# Substitutions in a minibinder against a DUF2470 protein

An aspartate sits on a strand in the middle of this site, placing a negative charge between a phenylalanine–proline patch on one side and a loop bearing histidine and glutamate on the other. The target is a DUF2470 domain-containing protein from Streptomycetaceae, possibly a single domain of it, and the design is a helical minibinder of 63 residues. Every structure and every statement about binding here comes from computation, with no experimental measurement behind it.

Target sequence: MTTEQEARDTIRRVLGDTHPDVKEFPAGNLSVTVHVGRHAATIDGHPETGWGWTVDPGEDDGFSGHELTAPTLEAALQAIRDTVAP

Starting binder: SERERYLAILRRTIETLRARGKTAAARLVEGRTEIQLAGTDDVDDLREFAEFMARRFAPEVLQ

The predicted pose of the binder on its target:
Amino acid sequence: MTTEQEARDTIRRVLGDTHPDVKEFPAGNLSVTVHVGRHAATIDGHPETGWGWTVDPGEDDGFSGHELTAPTLEAALQAIRDTVAP
Amino acid sequence: SERERYLAILRRTIETLRARGKTAAARLVEGRTEIQLAGTDDVDDLREFAEFMARRFAPEVLQ
């Protein structure tokens, strides 16, 4: 189970002080929007489903597809960080 | 009913994702929907979830 506070702590650890928008739904469903530099990124998931993530949603065809997935929130954040790094 | 209305929004979101070839995203929304329904019977919670999922993945569903 991932709470909103646990998610914010993980985001800060992986991405630094990014001021994320974290929405927790009942049963531990989470949706995150975060800005890293000039990029926007979204993450949606639950520990039981895994986590979809997208950098700059809508750039390819106006769609936040989440065809990229990760087994944990931390892994999704690490993938976002790696994607936006020069 | 209100509950059925919000479930229809979620189904249309999933269908839209599948129609666009976004199979992983559709499975994610479907799995999260199952978890949400198992976790609460509150129609306001379902509305909030359904509207958020549609806005994020298929905003045309909310028109």
């Amino acid at each position: 189970m991932t709470t909103e506070q646990e998610a914010r702590d993980t985001i800060r650890r992986v991405l630094g002080d990014t001021h994320p928008d974290v929405k927790e739904f009942p049963a531990g469903n989470l949706s995150v929007t975060v800005h890293v530099g000039r990029h926007a990124a979204t993450i949606d998931g639950h520990p039981e489903t895994g986590w979809g993530w997208t950098v700059d949603p809508g750039e390819d065809d106006g769609f936040s597809g989440h065809e990229l997935t990760a087994p944990t929130l931390e892994a999704a954040l690490q993938a976002i960080r790696d994607t936006v790094a020069p | 009913s209100e509950r059925e209305r919000y479930l229809a929004i979620l189904r249309r979101t999933i269908e839209t994702l599948r129609a666009r070839g976004k199979t992983a995203a559709a499975r994610l929304v479907e799995g999260r929907t199952e978890i949400q329904l198992a976790g609460t019977d509150d129609v306001d919670d379902l509305r909030e979830f359904a509207e958020f999922m549609a806005r994020r993945f298929a905003p045309e569903v909310l028109q």

In the starting model, the binder's second helix supplies Arg32, which hydrogen-bonds to target Asn29, Ser31 and the Leu30 backbone and forms a salt bridge with that central aspartate, Asp44. The third helix brings Arg56 to the same aspartate and lays Phe49 and Phe52 against target Phe25. Each step alters the binder and is compared with the running best from which it is made.

## Step 1: glutamine 36 to methionine, aspartate 45 to phenylalanine

With glutamine 36 changed to methionine and aspartate 45 to phenylalanine, computed binding goes down sharply. Both original residues rest against target Pro26. The binder now adopts a different pose, in which both replacements leave that proline and meet target Phe25 and Asn29. Neither substitution can be blamed alone.

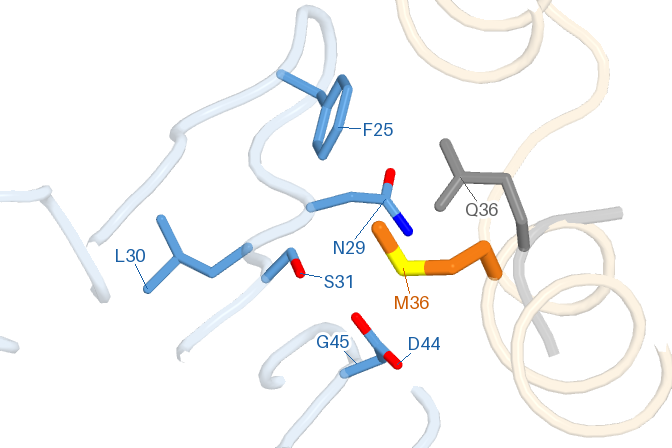
Glutamine 36 to methionine near target Phe25, Asn29 and Asp44, with the old binder laid onto the new pose, the old side chain gray, the new one orange and target residues blue. Throughout, dashed lines are the polar contacts of just the one model drawn; the text goes by what most predictions agree on, which may be fewer bonds.

## Step 2: glutamine 36 to lysine

Changing glutamine 36 to lysine sends computed binding far down. Glutamine contacts target Pro26 and hydrogen-bonds to Asn29, whereas the lysine variant cannot be placed reliably. A charge may be costly beside the nonpolar proline ring.

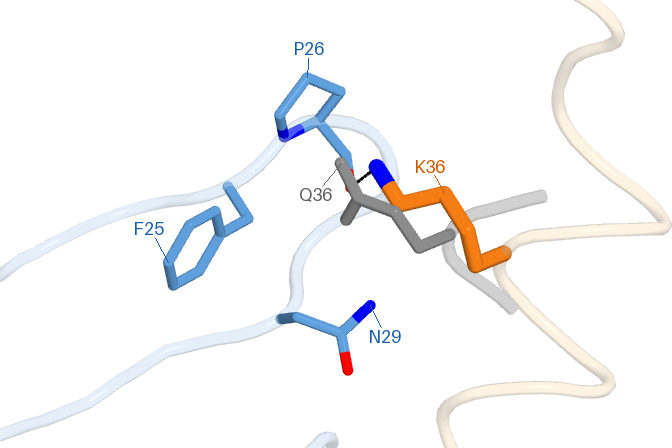
Glutamine 36 to lysine, with target Phe25, Pro26 and Asn29.

## Step 3: lysine 22 to arginine

Computed binding goes up on changing lysine 22 to arginine, and this becomes the running best. From a binder loop, lysine lies against target Phe63 and Glu67, while arginine only grazes Gly65, His66 and Glu67. These lighter contacts do not explain the gain.

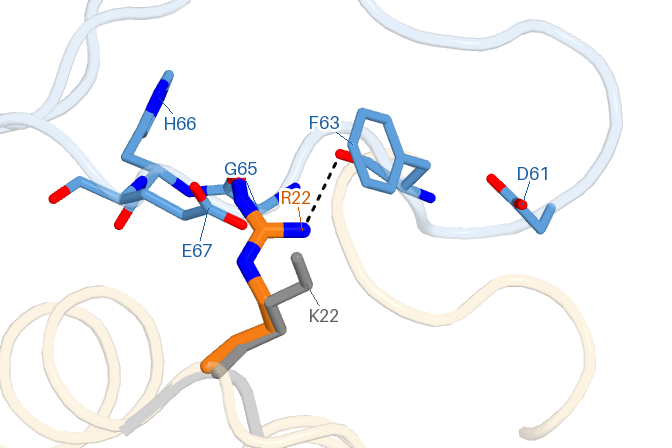
Lysine 22 to arginine, with target Phe63, Gly65, His66 and Glu67.

## Step 4: methionine 53 to arginine

Methionine 53 to arginine brings computed binding steeply down. This third-helix methionine only brushes target Phe25, Ser31 and Asp44, yet arginine leaves the complex without a dependable pose. Perhaps the charge disturbs the binder's own packing or crowds the arginines already at Asp44.

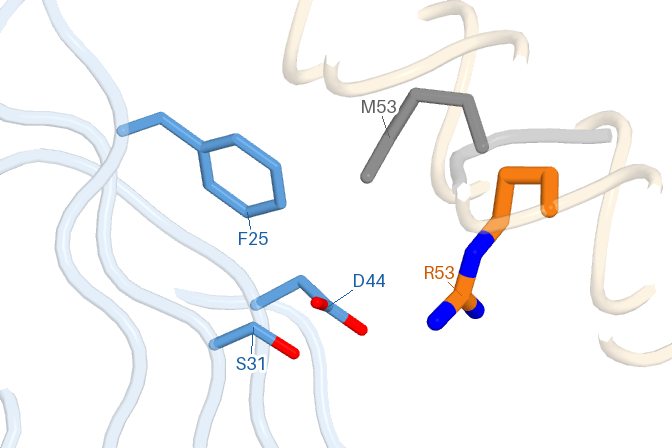
Methionine 53 to arginine, with target Phe25, Ser31 and Asp44.

## Step 5: glutamine 36 to leucine

With glutamine 36 changed to leucine, computed binding goes up, and the substitution joins Arg22 in the running best. Leucine keeps the contact with target Pro26 and gives up the hydrogen bond to Asn29. A compact nonpolar group probably suits the proline better. Methionine is nonpolar too, but its effect in step 1 cannot be separated from the accompanying change.

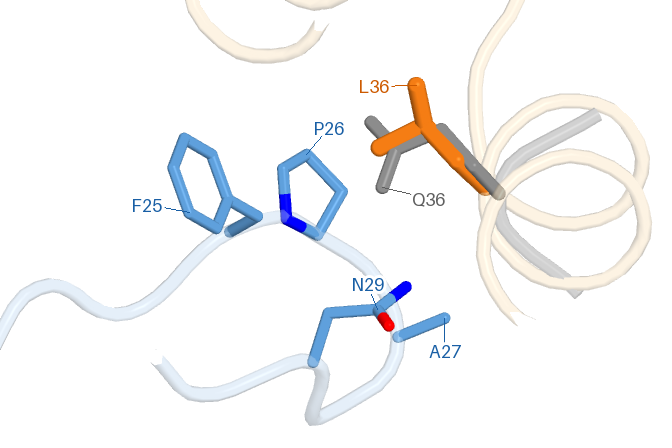
Glutamine 36 to leucine, with target Phe25, Pro26 and Asn29.

## Step 6: leucine 28 to tyrosine, glutamate 48 to leucine

Pairing leucine 28 to tyrosine with glutamate 48 to leucine drives computed binding far down. On the second helix, tyrosine trades target Thr49 for Gly50, Trp51, Gly52 and Thr69, and hydrogen-bonds to the Trp51 backbone. On the third, Leu48 loses the salt bridge to target Lys23 and scarcely reaches Phe25. Either change could be responsible, and the tyrosine's added contacts do not rescue the pair.

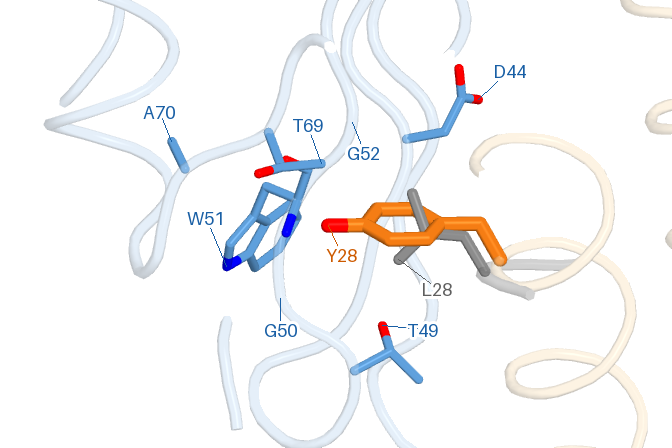
Leucine 28 to tyrosine, with target Thr49, Gly50, Trp51 and Thr69.

## Step 7: arginine 32 to methionine, phenylalanine 52 to glutamate

Arginine 32 to methionine together with phenylalanine 52 to glutamate leaves computed binding about level, so neither is kept. Met32 loses arginine's side-chain hydrogen bonds and salt bridge but still covers target Asn29, Asp44 and Gly45. Glu52 forms a salt bridge with target Lys23, and binder Arg22 gains a hydrogen bond to the target's Gly65 backbone. Gains and losses may cancel.

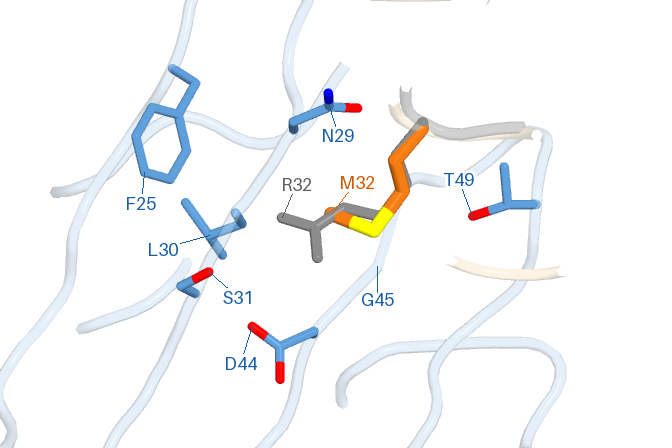
Arginine 32 to methionine, with target Asn29, Ser31, Asp44 and Gly45.

## Step 8: arginine 56 to asparagine

Computed binding goes down heavily when arginine 56 changes to asparagine. Arginine reaches across the target's strands, hydrogen-bonding to Thr33, lying against Thr42 and pairing with Asp44. The shorter, neutral asparagine loses all of this and meets target Phe63 instead, as do binder Phe52 and Phe57. Length and positive charge both seem useful here.

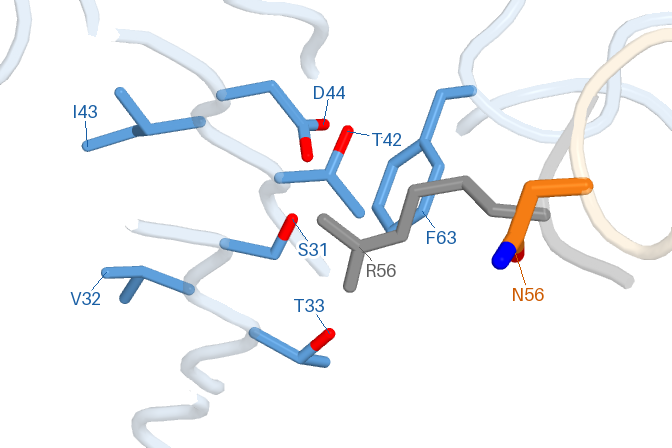
Arginine 56 to asparagine, with target Thr33, Thr42, Asp44 and Phe63.

## Step 9: arginine 32 to methionine, glutamate 48 to aspartate

Combining arginine 32 to methionine with glutamate 48 to aspartate moves computed binding up, and both enter the running best. Met32 keeps the backbone hydrogen bond to target Asn29 and lies over Asn29, Asp44 and Gly45. The shorter Asp48 loses the salt bridge to target Lys23, while binder Arg22 picks up target Asp61 and Gly65. Since Met32 also appears in step 7, the partner substitution seems to matter, but neither change is tested alone.

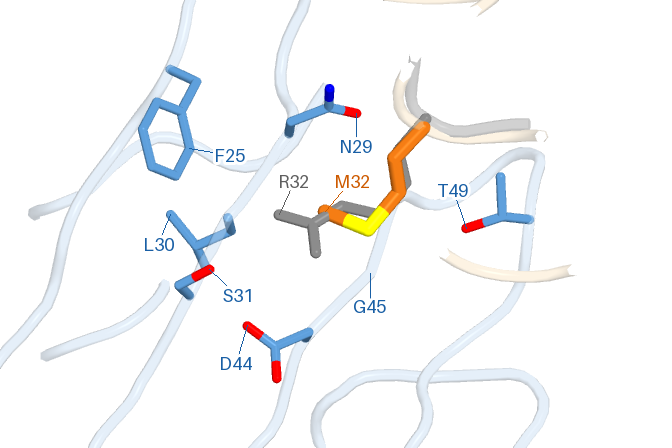
Arginine 32 to methionine, with target Asn29, Leu30, Asp44 and Gly45.

## Step 10: methionine 32 to serine

Methionine 32 to serine takes computed binding down. Serine retains the backbone hydrogen bond to target Asn29 and adds one from its hydroxyl, but no longer covers Asp44 and Gly45. The polar bond apparently cannot repay the lost packing.

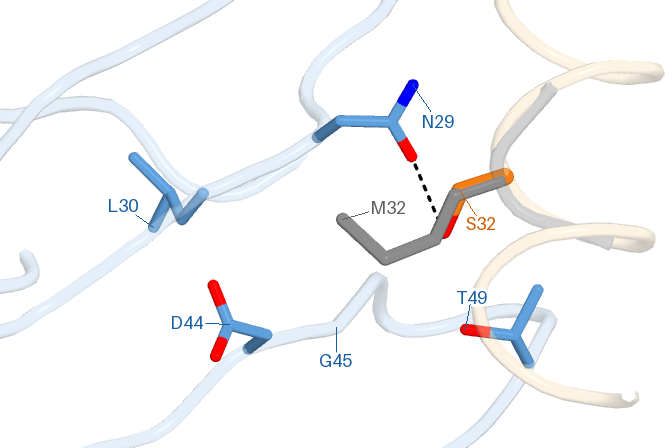
Methionine 32 to serine, with target Asn29, Asp44 and Gly45.

## Step 11: leucine 28 to isoleucine, isoleucine 35 to tryptophan

Computed binding hardly moves with leucine 28 to isoleucine and isoleucine 35 to tryptophan, and the running best stands. Position 28 shifts from target Asp44 to Thr49, Gly50 and Trp51, while position 35 keeps target His46 and exchanges Ala27 for Glu48. Binder Arg22 loses its hold on target Asp61 and Gly65, possibly offsetting any benefit.

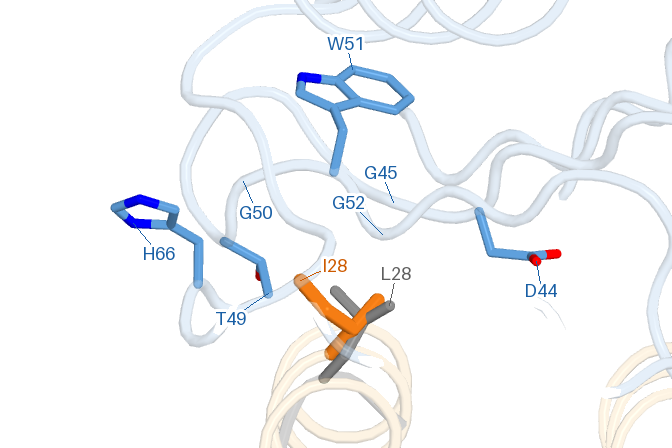
Leucine 28 to isoleucine, with target Asp44, Thr49, Gly50 and Trp51.

## Step 12: methionine 32 to isoleucine

On changing methionine 32 to isoleucine, computed binding goes down a long way. Isoleucine reaches target His46 but loses Asp44 and the backbone hydrogen bond to Asn29, and binder Leu36 and Thr40 come off target Pro26. Branching close to the backbone may shift the helix, so nonpolar character alone appears insufficient.

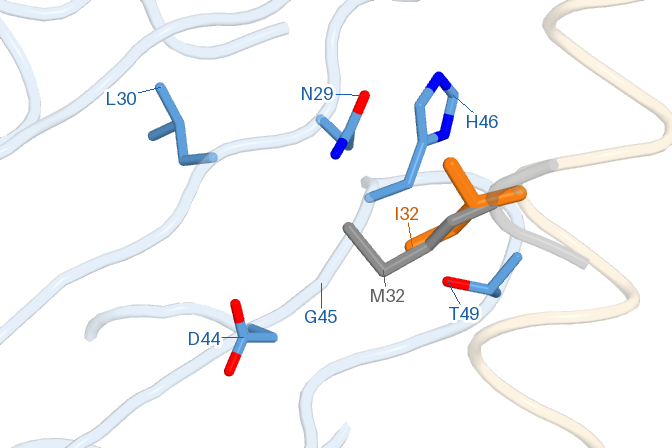
Methionine 32 to isoleucine, with target Asn29, Asp44, Gly45 and His46.

## Step 13: alanine 24 to lysine

Alanine 24 to lysine leaves computed binding essentially unchanged and is not carried forward. Near the start of the second helix, lysine preserves the backbone hydrogen bond to target Glu67 and adds a contact with Thr69. No salt bridge forms, despite the neighbouring glutamate.

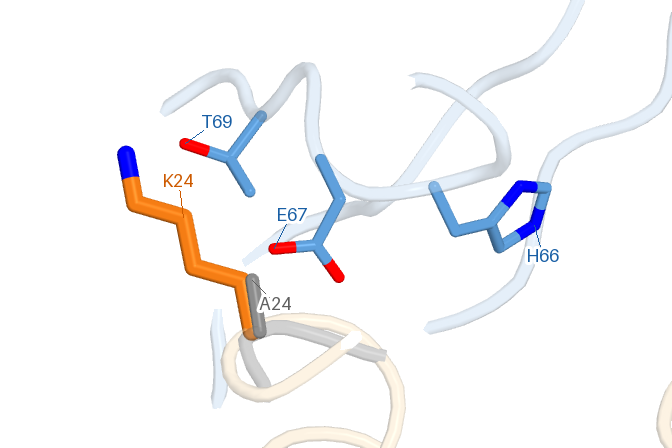
Alanine 24 to lysine, with target His66, Glu67 and Thr69.

## Step 14: phenylalanine 49 to serine

Computed binding goes down with phenylalanine 49 changed to serine. The ring spans target Phe25 and Asn29, whereas serine reaches only Phe25. Binder Met53 now meets Phe25 as well, but this seems a poor replacement for a broad aromatic surface.

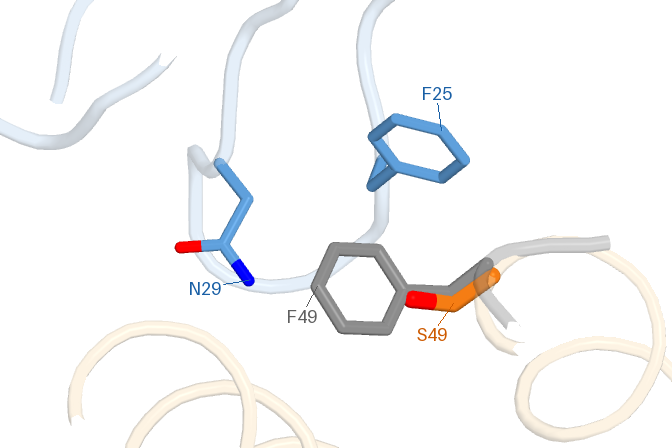
Phenylalanine 49 to serine, with target Phe25 and Asn29.

## Step 15: alanine 24 to leucine

After alanine 24 changes to leucine, computed binding holds about steady, so alanine stays. Like lysine, leucine keeps the backbone bond to target Glu67 and adds Thr69, while binder Arg22 loses target Asp61. Similar results from such different side chains suggest that the backbone does the work here.

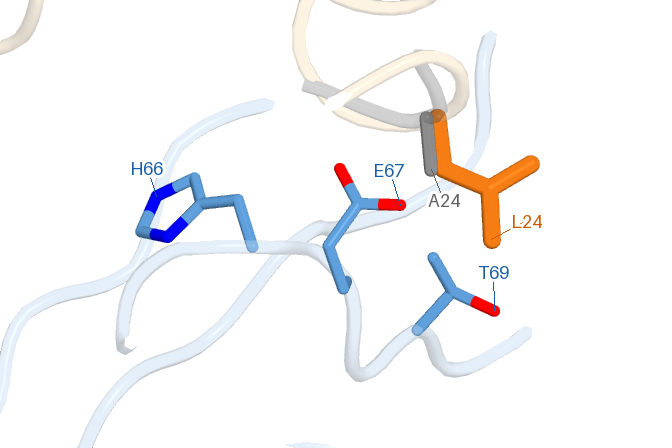
Alanine 24 to leucine, with target His66, Glu67 and Thr69.

## Step 16: methionine 32 to histidine

Methionine 32 to histidine pushes computed binding sharply down. Histidine keeps methionine's contacts and even adds a hydrogen bond to target Thr49. The losses lie elsewhere: binder Ile35 leaves target Ala27, binder Phe49 leaves target Asn29, and binder Arg56 loses its hydrogen bond to the target's Ile43 backbone. The rigid ring may fit only at its neighbours' expense.

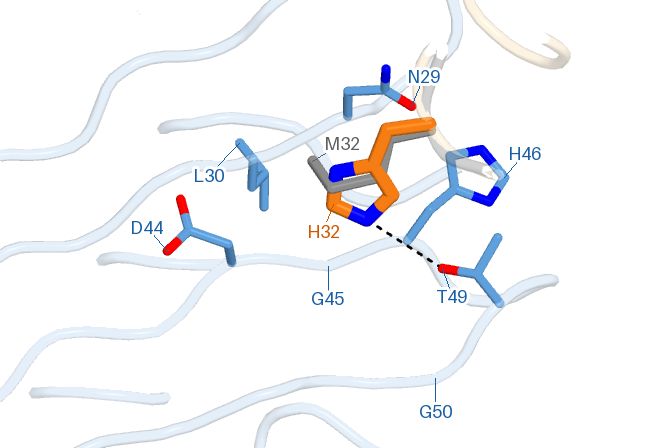
Methionine 32 to histidine, with target Asn29, Asp44, Gly45 and Thr49.

## Step 17: threonine 23 to tyrosine, aspartate 45 to tryptophan

With threonine 23 to tyrosine and aspartate 45 to tryptophan, computed binding stays much the same, and neither is retained. Thr23 hydrogen-bonds through its backbone to target Glu67, while tyrosine makes no lasting contact. Trp45 keeps target Pro26 and adds Phe25, so a gain at one end of the interface may balance a loss at the other.

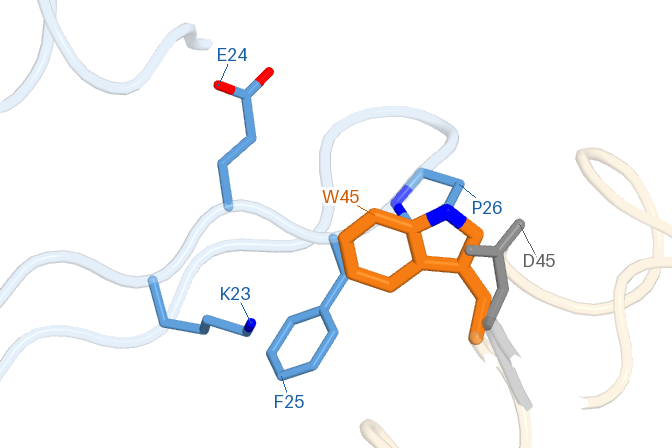
Aspartate 45 to tryptophan, with target Lys23, Phe25 and Pro26.

## The resulting design and what the target wants

The best design overall comes from step 9 and carries lysine 22 to arginine, arginine 32 to methionine, glutamine 36 to leucine and glutamate 48 to aspartate. Its computed binding is far above that of the start, and its interface is predicted with confidence.

Final binder: SERERYLAILRRTIETLRARGRTAAARLVEGMTEILLAGTDDVDDLRDFAEFMARRFAPEVLQ

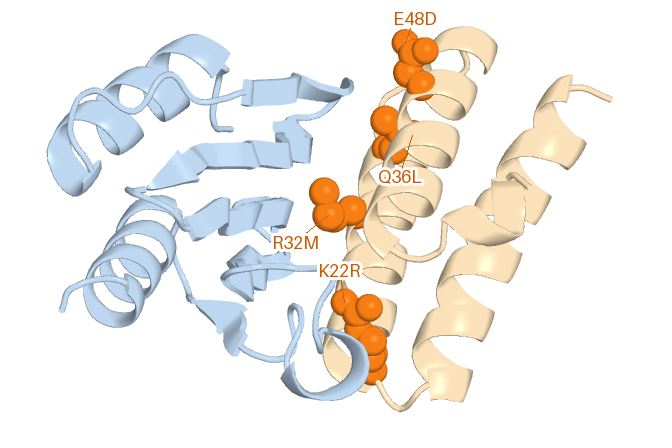
The whole final complex, with the target pale blue, the binder pale orange and side chains that differ from the start as orange spheres.

At the centre, the predictions favor a long, positive arginine at binder position 56, pairing with target Asp44 and hydrogen-bonding to Thr33 and the Val32 and Ile43 backbones. At position 32 they favor a long, flexible side chain lying over target Asn29, Asp44 and Gly45. Methionine serves, while small serine, branched isoleucine and rigid histidine all lower computed binding.

Over the target's Phe25–Pro26 patch, the predictions favor nonpolar cover, with leucine at binder position 36 and phenylalanine at 49. Binder Phe52 lies there too, though its contribution is never isolated. At the opposite end they favor arginine at 22, modelled bonding to the target's Asp61 and Gly65 backbones, while the backbone of binder positions 23 to 25 engages target Glu67. The side chain at 24 can vary, and the best design does without a salt bridge from position 48.

The changes to avoid, by these predictions, are a positive charge at 36 or 53, a short polar side chain at 49 or 56, and a shape at 32 that gains a local contact while loosening the rest of the interface.